# Substitutions in a minibinder against a rhodanese domain-containing protein

The target is a rhodanese domain-containing protein from Calditrichota.

Target sequence: MQTRDVLTEKRLWELEEMVAEISPEELKRKMDEGEIFHLVEVSNQNDYNSGHLPGALFIPMSKLIDEANKRFQKFEQIVIYTVESNSSAGLFAVRKLQRDGFSNVMWLKEGKAGWKNAGYPLESEKIETETSDS

Starting binder, the first baseline: QLEKIKEEFEFDKENAIYFVYKSMKQNGDEKLTEYQMKELAGMFDFDEEEIVKKMNEINELPTIEEKLKAFRKLIEELLKEKLKQQ

Structure prediction before any mutation:
Amino acid sequence: MQTRDVLTEKRLWELEEMVAEISPEELKRKMDEGEIFHLVEVSNQNDYNSGHLPGALFIPMSKLIDEANKRFQKFEQIVIYTVESNSSAGLFAVRKLQRDGFSNVMWLKEGKAGWKNAGYPLESEKIETETSDS
Amino acid sequence: QLEKIKEEFEFDKENAIYFVYKSMKQNGDEKLTEYQMKELAGMFDFDEEEIVKKMNEINELPTIEEKLKAFRKLIEELLKEKLKQQ
Repeated sequence: MQTRDVLTEKRLWELEEMVAEISPEELKRKMDEGEIFHLVEVSNQNDYNSGHLPGALFIPMSKLIDEANKRFQKFEQIVIYTVESNSSAGLFAVRKLQRDGFSNVMWLKEGKAGWKNAGYPLESEKIETETSDS
Repeated sequence: QLEKIKEEFEFDKENAIYFVYKSMKQNGDEKLTEYQMKELAGMFDFDEEEIVKKMNEINELPTIEEKLKAFRKLIEELLKEKLKQQ
């Protein structure tokens, strides 16, 4: 157990070193300065609808490669995030894109949870009727 | 063709195993949560009801070592089943 746990952690660390990370603060700065990049939430529809980072596109993992090839050029900057902080689903998403030839992919490792913890706002897909309070 | 299929299988297996390991460590060597089980299902397009059922059974094993061994076996089974289904 102890030796296998150490080897698994070392391998996970090595995988994370192969992936560029971006902090919530740096991502916020890029947004505020109007830098051009694609922001992608890899999650499910309910997670996305209940709140997502400003300007994020929703792409489920099962469609990630197909949608990325339809929407993005290989050289364009793409920032990937998931719901939970430090979920290796985000790492997996970045690695899938890299293997498919996308050369400028970054991981918001802190995820949607870390964005909220940093105090930054979310967008939601709620649709209010004209009879609703606003 | 076959070589690409083997490479994709090993890639998926490696990442699924790392997902489970990391998730359990984040939970203090405790059970995977239902959200994490569904996240894993979405990552590899596994059937959500099947994975939640089987992972709940594995969550009842007494040690993290036994859980991880069972998760590895389950992951291999599910990935092999996906290959057979074309």

All structures and binding outcomes described here are computed predictions, and none has been measured.

## K25P + R72L

Binder K25, in helix 1, grazes target E9, while binder R72, in helix 4, lies near the similarly charged target R4. What happens when they become proline and leucine?

Result: The mutant ranks worse. Neither new residue keeps a steady target contact, and binder Y21 and K22 lose hydrogen bonds to target E9 and N86. Proline may disturb helix 1 enough to outweigh any relief from charge repulsion.

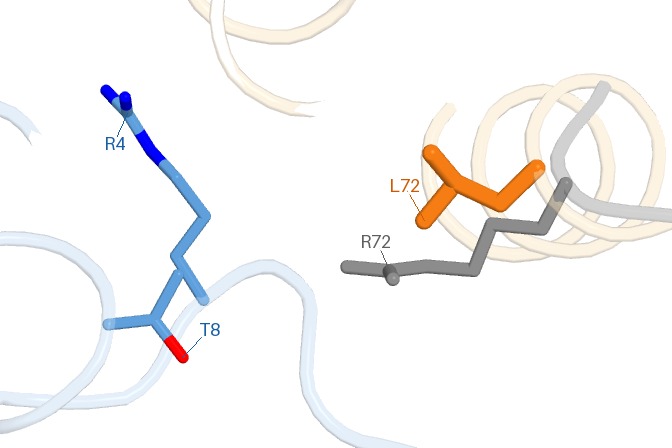
R72L near target R4 and T8, with the old side chain gray, the new one orange and target residues blue. Throughout, dashed lines are the polar contacts of just the one model drawn; the text counts only contacts that most of the models share.

## F11D + Y35M

In helix 1, binder F11 rests against target F92, R95, K96 and R99. In helix 2, binder Y35 hydrogen-bonds to target D47 and touches V83 and E84. How do aspartate and methionine compare?

Result: They are predicted to diminish binding sharply, leaving the binder's placement uncertain. Losing either aromatic ring could be responsible.

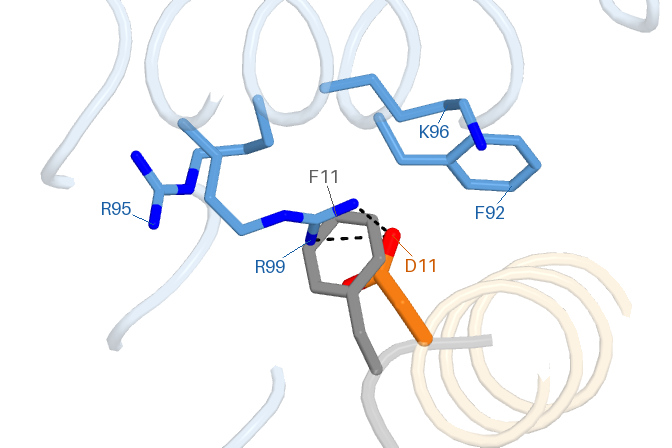
F11D with target F92, R95, K96 and R99.

## K25I + E39R

Binder K25 only brushes target E9, whereas E39, in binder helix 2, hydrogen-bonds to target S87 and touches A89. What follows from isoleucine at 25 and arginine at 39?

Result: This pair ranks far worse, and no reliable arrangement of the complex emerges. A long, positive arginine may not fit where glutamate sat, though K25I could contribute.

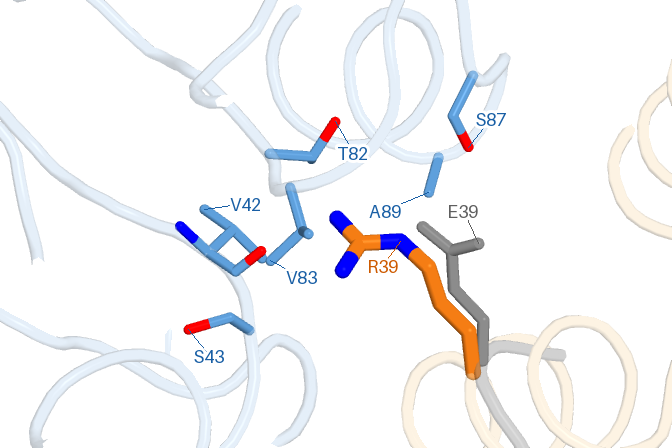
E39R laid onto the baseline pose, with target V42, S43, T82, V83, S87 and A89.

## E8T + Y35F

Binder E8, in helix 1, forms a salt bridge with target R99, and binder Y35 meets target D47, V83 and E84. What if the first shortens to threonine and the second sheds its hydroxyl?

Result: The mutant ranks far worse. Binder T8 hydrogen-bonds to target R99, F35 keeps only target E84, and binder F19 settles against target S88. The loss of the salt bridge, the D47 hydrogen bond or both probably explains the drop.

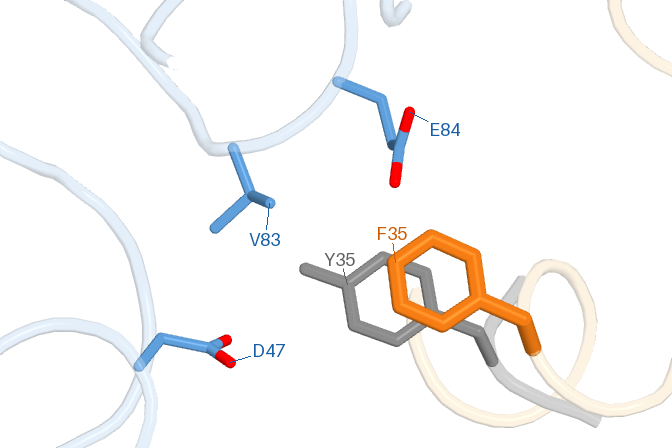
Y35F with target D47, V83 and E84.

## M43Y

Binder M43, in helix 2, nestles among target M61, A89 and F92. How does tyrosine suit this nonpolar patch?

Result: This substitution alone is predicted to diminish binding greatly, and the binder cannot be placed with confidence. The patch seems to prefer a flexible, nonpolar chain to a bulky ring.

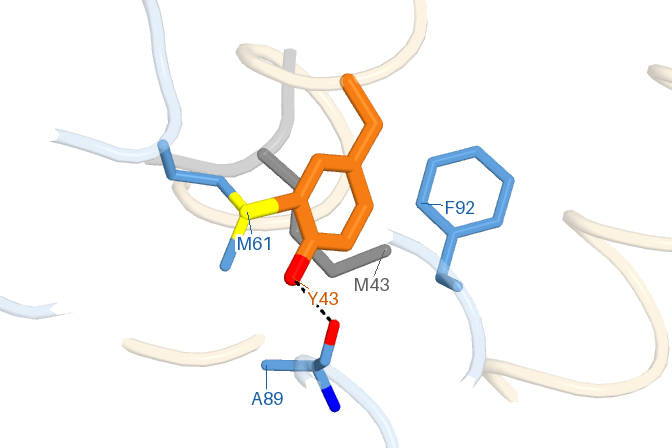
M43Y with target M61, A89 and F92.

## K25L + Y35R

Binder K25 skims target E9, and binder Y35 touches target V83 and the acidic D47 and E84. What do leucine at 25 and a positive arginine at 35 bring?

Result: The mutant ranks far worse, with no dependable binding geometry. Complementary charge may be no replacement for tyrosine's shape and hydrogen bond, although the two substitutions cannot be separated.

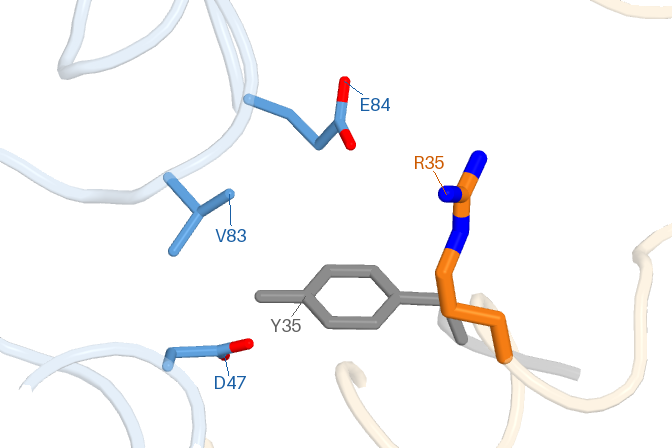
Y35R laid onto the baseline pose, with target D47, V83 and E84.

## E39N + F44I

Binder E39 reaches target S87 and A89, and binder F44, also in helix 2, leans on target F92. How does the design respond to the smaller asparagine and isoleucine?

Result: It ranks about the same, so the starting binder remains the baseline. Neither new residue holds a steady target contact. Binder D12 gains a salt bridge with target K96, while binder E8 loses its own with target R99. The old contacts at 39 and 44 appear dispensable, or their loss is offset elsewhere.

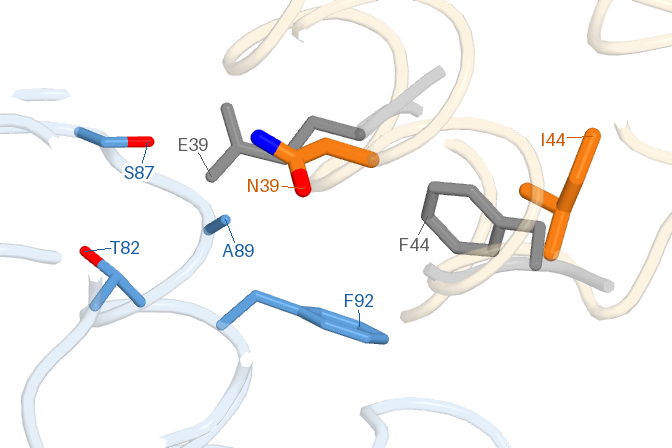
E39N + F44I with target T82, S87, A89 and F92.

## M43R + E65Q

Binder M43 contacts target M61, A89 and F92, while E65, in binder helix 4, touches target M1. What comes of adding a charge at 43 and removing one at 65?

Result: The combination is predicted to diminish binding severely, and how the proteins meet becomes unclear. Putting arginine's charge into a nonpolar patch is the likelier cause, but neither substitution is tested alone.

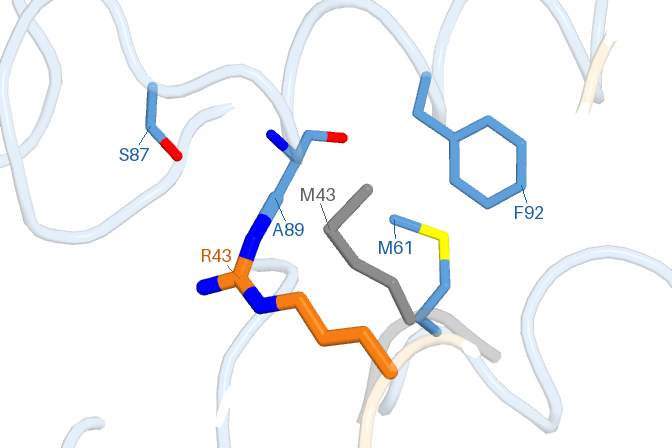
M43R with target M61, S87, A89 and F92.

## F19K + Y35K

Binder F19, in helix 1, lightly contacts target S87, S88 and A89, and binder Y35 lies against target D47, V83 and E84. What if both rings give way to lysine?

Result: The double lysine mutant ranks far worse and finds no convincing position on the target. As with arginine, a positive charge at 35 may be a poor stand-in for tyrosine, though the loss of F19 could also matter.

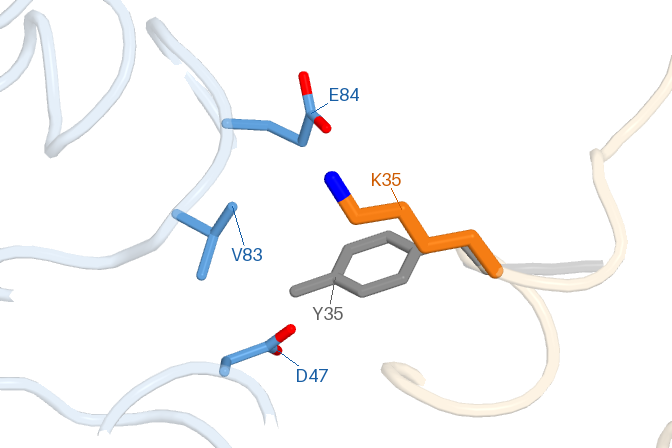
Y35K laid onto the baseline pose, with target D47, V83 and E84.

## F11E + E14Y

Binder F11 sits beside target F92 and the positive R95, K96 and R99. One helical turn along, binder E14 forms a salt bridge with target R11. How do glutamate at 11 and tyrosine at 14 fare?

Result: Together they rank far worse, and the binder shifts. Binder E11 forms a salt bridge with target R99, but binder E8 loses that partner. Binder Y14 rests on target R11, binder Y21 leaves target E9, and binder E39 nears the like-charged target E84. An ion pair probably cannot repay the loss of the ring's broad contact, although E14Y may share the blame.

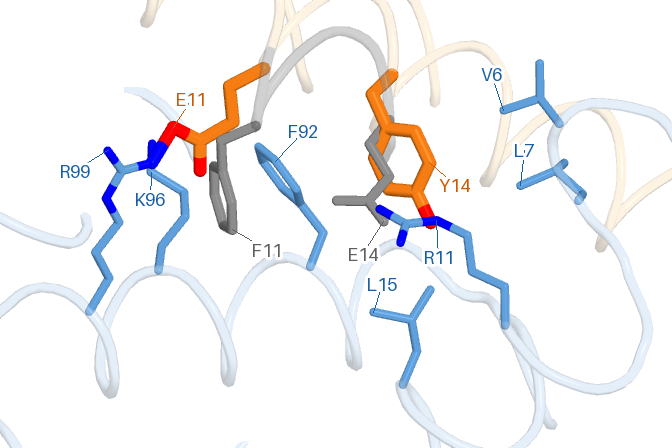
F11E + E14Y with target V6, L7, R11, L15, F92, K96 and R99.

## F11L

The ring of binder F11 touches target F92, R95, K96 and R99. What happens with leucine, which is also nonpolar but smaller and branched?

Result: Leucine is predicted to diminish binding sharply, and the complex has no trustworthy geometry. Nonpolar character alone seems insufficient here. The site likely favors a flat ring that can lie against target F92 and the carbon chains of the basic residues.

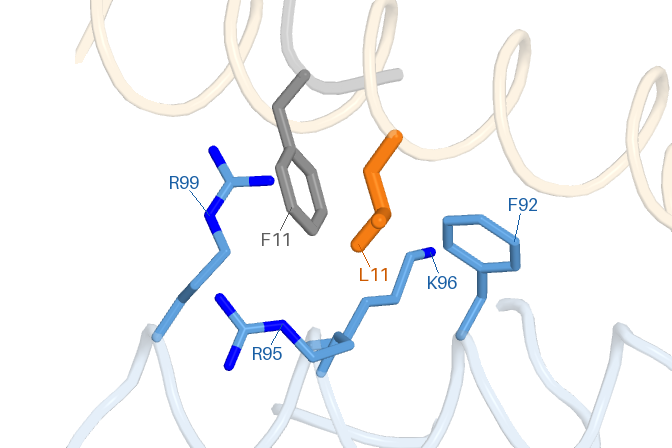
F11L with target F92, R95, K96 and R99.

## N15F

Binder N15, in helix 1, touches target F92 and hydrogen-bonds to R95. What is the effect of trading its polar amide for a phenyl ring?

Result: The mutant ranks better and becomes the baseline. Binder F15 lies against target S88, L91 and F92, and binder F11 now also reaches target L15. Binder E8 gains a salt bridge with target K96, and binder K4 a hydrogen bond to the backbone of target R99. Covering more nonpolar surface seems to outweigh the lost hydrogen bonds, which include those from binder Y21 to target E9 and from binder K22 and Q26 to target N86.

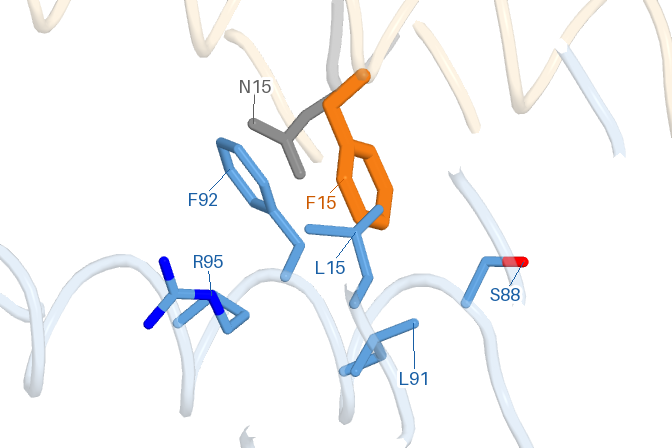
N15F with target L15, S88, L91, F92 and R95.

## F11Y + F15Y

Binder F11 contacts target L15, F92, R95, K96 and R99, and binder F15 covers target S88, L91 and F92. What does a hydroxyl on each ring do?

Result: The pair ranks far worse, and the binder moves on the target. Binder Y11 hydrogen-bonds to the backbone of target F92 but loses L15, while binder Y15 swaps target L91 for A89. Binder D12 and F19 also lose contact with target F92 and S88. One or both hydroxyls may be hard to accommodate in this largely nonpolar cluster.

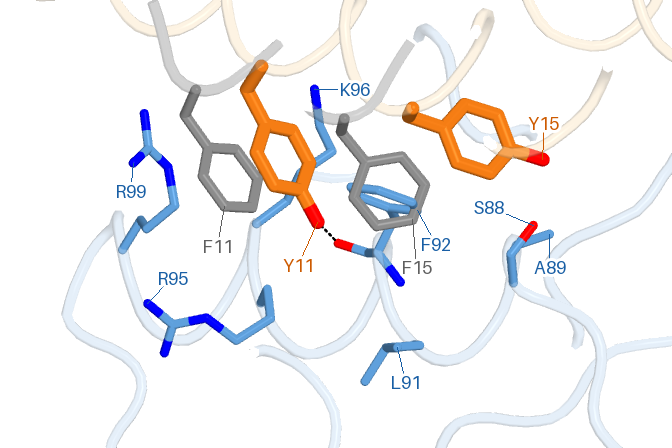
F11Y + F15Y with target S88, A89, L91, F92, R95, K96 and R99.

## D12M

In the baseline, binder D12 of helix 1 touches target F92 and forms a salt bridge with K96. How does a nonpolar methionine perform there?

Result: It is predicted to diminish binding greatly. Binder M12 makes no lasting target contact, and binder K4 loses its hydrogen bond to the backbone of target R99. This position probably contributes by pairing a negative charge with target K96, which methionine cannot do.

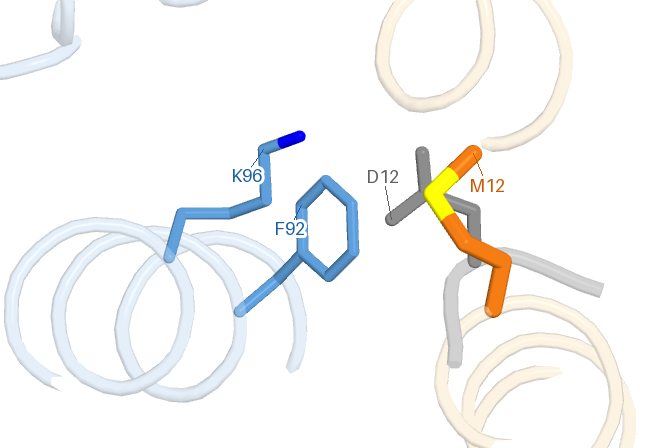
D12M with target F92 and K96.

## F19Y + K80L

Binder F19 rests on target S88, while K80, in binder helix 4, has no regular contact with the target. What do tyrosine and leucine change?

Result: They are predicted to boost binding, and both join N15F in the baseline. Binder Y19 still rests on target S88, and L80 stays out of the interface. Binder Y18 gains contact with target S88, and binder Q26 and Y35 recover hydrogen bonds to the backbone of target N86 and to D47. Binder K4 and D12 lose contacts with target R99 and F92. A subtle reseating may help, but the new residues' own contacts do not explain the gain, and neither can be credited alone.

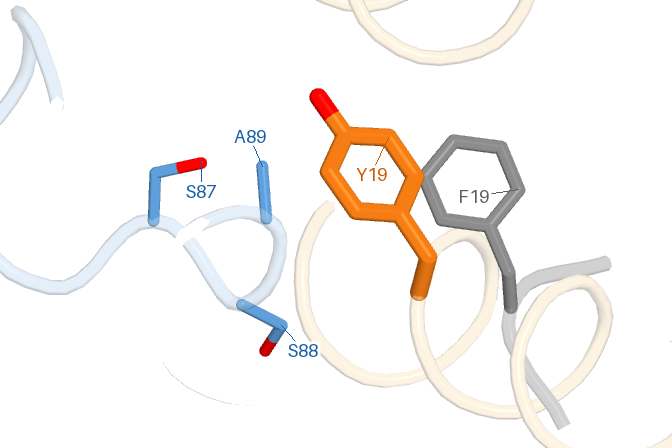
F19Y with target S87, S88 and A89.

## M43F

Binder M43 still occupies the patch formed by target M61, A89 and F92. How does phenylalanine, a ring without tyrosine's hydroxyl, fit there?

Result: The mutant ranks far worse. Binder F43 touches the same target residues, but binder Y35 loses contact with target V83 and E84, and binder E39 loses its hydrogen bond to target S87. The rigid ring may prop helix 2 away from the target, which would also fit the outcome with tyrosine.

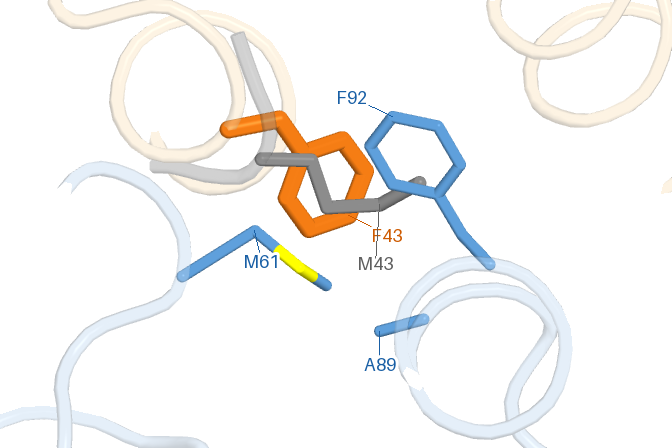
M43F with target M61, A89 and F92.

## K13R + L83A

Neither binder K13, in helix 1, nor binder L83, in helix 4, steadily touches the target. What follows when they become arginine and alanine?

Result: This mutant ranks far worse. Both new residues stay out of the interface, while binder E14, F15 and Y21 gain contacts with target R11, L15 and T8, respectively. These contacts do not explain the drop, and an effect on the binder's own fold is only a possibility.

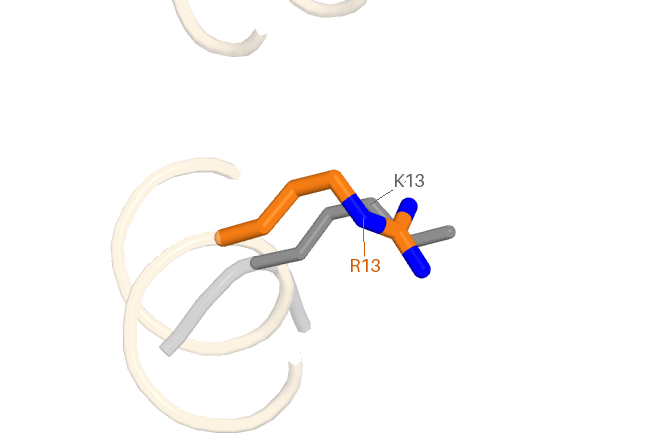
K13R, with no target residue close enough to be drawn.

## The design carried forward

The best design is N15F + F19Y + K80L. It ranks far better than the starting binder, and its interface is predicted with confidence.

Final sequence: QLEKIKEEFEFDKEFAIYYVYKSMKQNGDEKLTEYQMKELAGMFDFDEEEIVKKMNEINELPTIEEKLKAFRKLIEELLLEKLKQQ

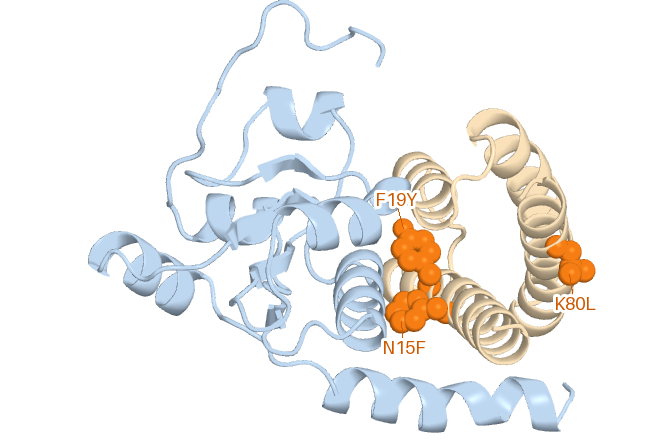
The whole final complex, with the target pale blue, the binder pale orange and the side chains that differ from the start as orange spheres.

## What this target wants from a binder

The predictions favor a nonpolar cluster around target F92, built from binder helices 1 and 2. Phenylalanine is preferred at binder positions 11 and 15, and flexible methionine at 43, against target M61, A89 and F92.

Around that cluster, they favor binder aspartate at 12 to pair with target K96, and tyrosine at 35 to hydrogen-bond to target D47, although 35 is only ever changed alongside another position. The best design also keeps binder E8 paired with target K96 and R99. Binder Y19 and L80 are favored as a pair, while the contacts of binder E39 and F44 look less essential.

The predictions argue against leucine or an acidic residue at binder position 11, tyrosines at both 11 and 15, methionine at 12, and a ring or arginine at 43. With less certainty, they also disfavor replacing Y35, arginine at 39 and proline within helix 1. Even substitutions away from the interface can diminish predicted binding, so they deserve the same care.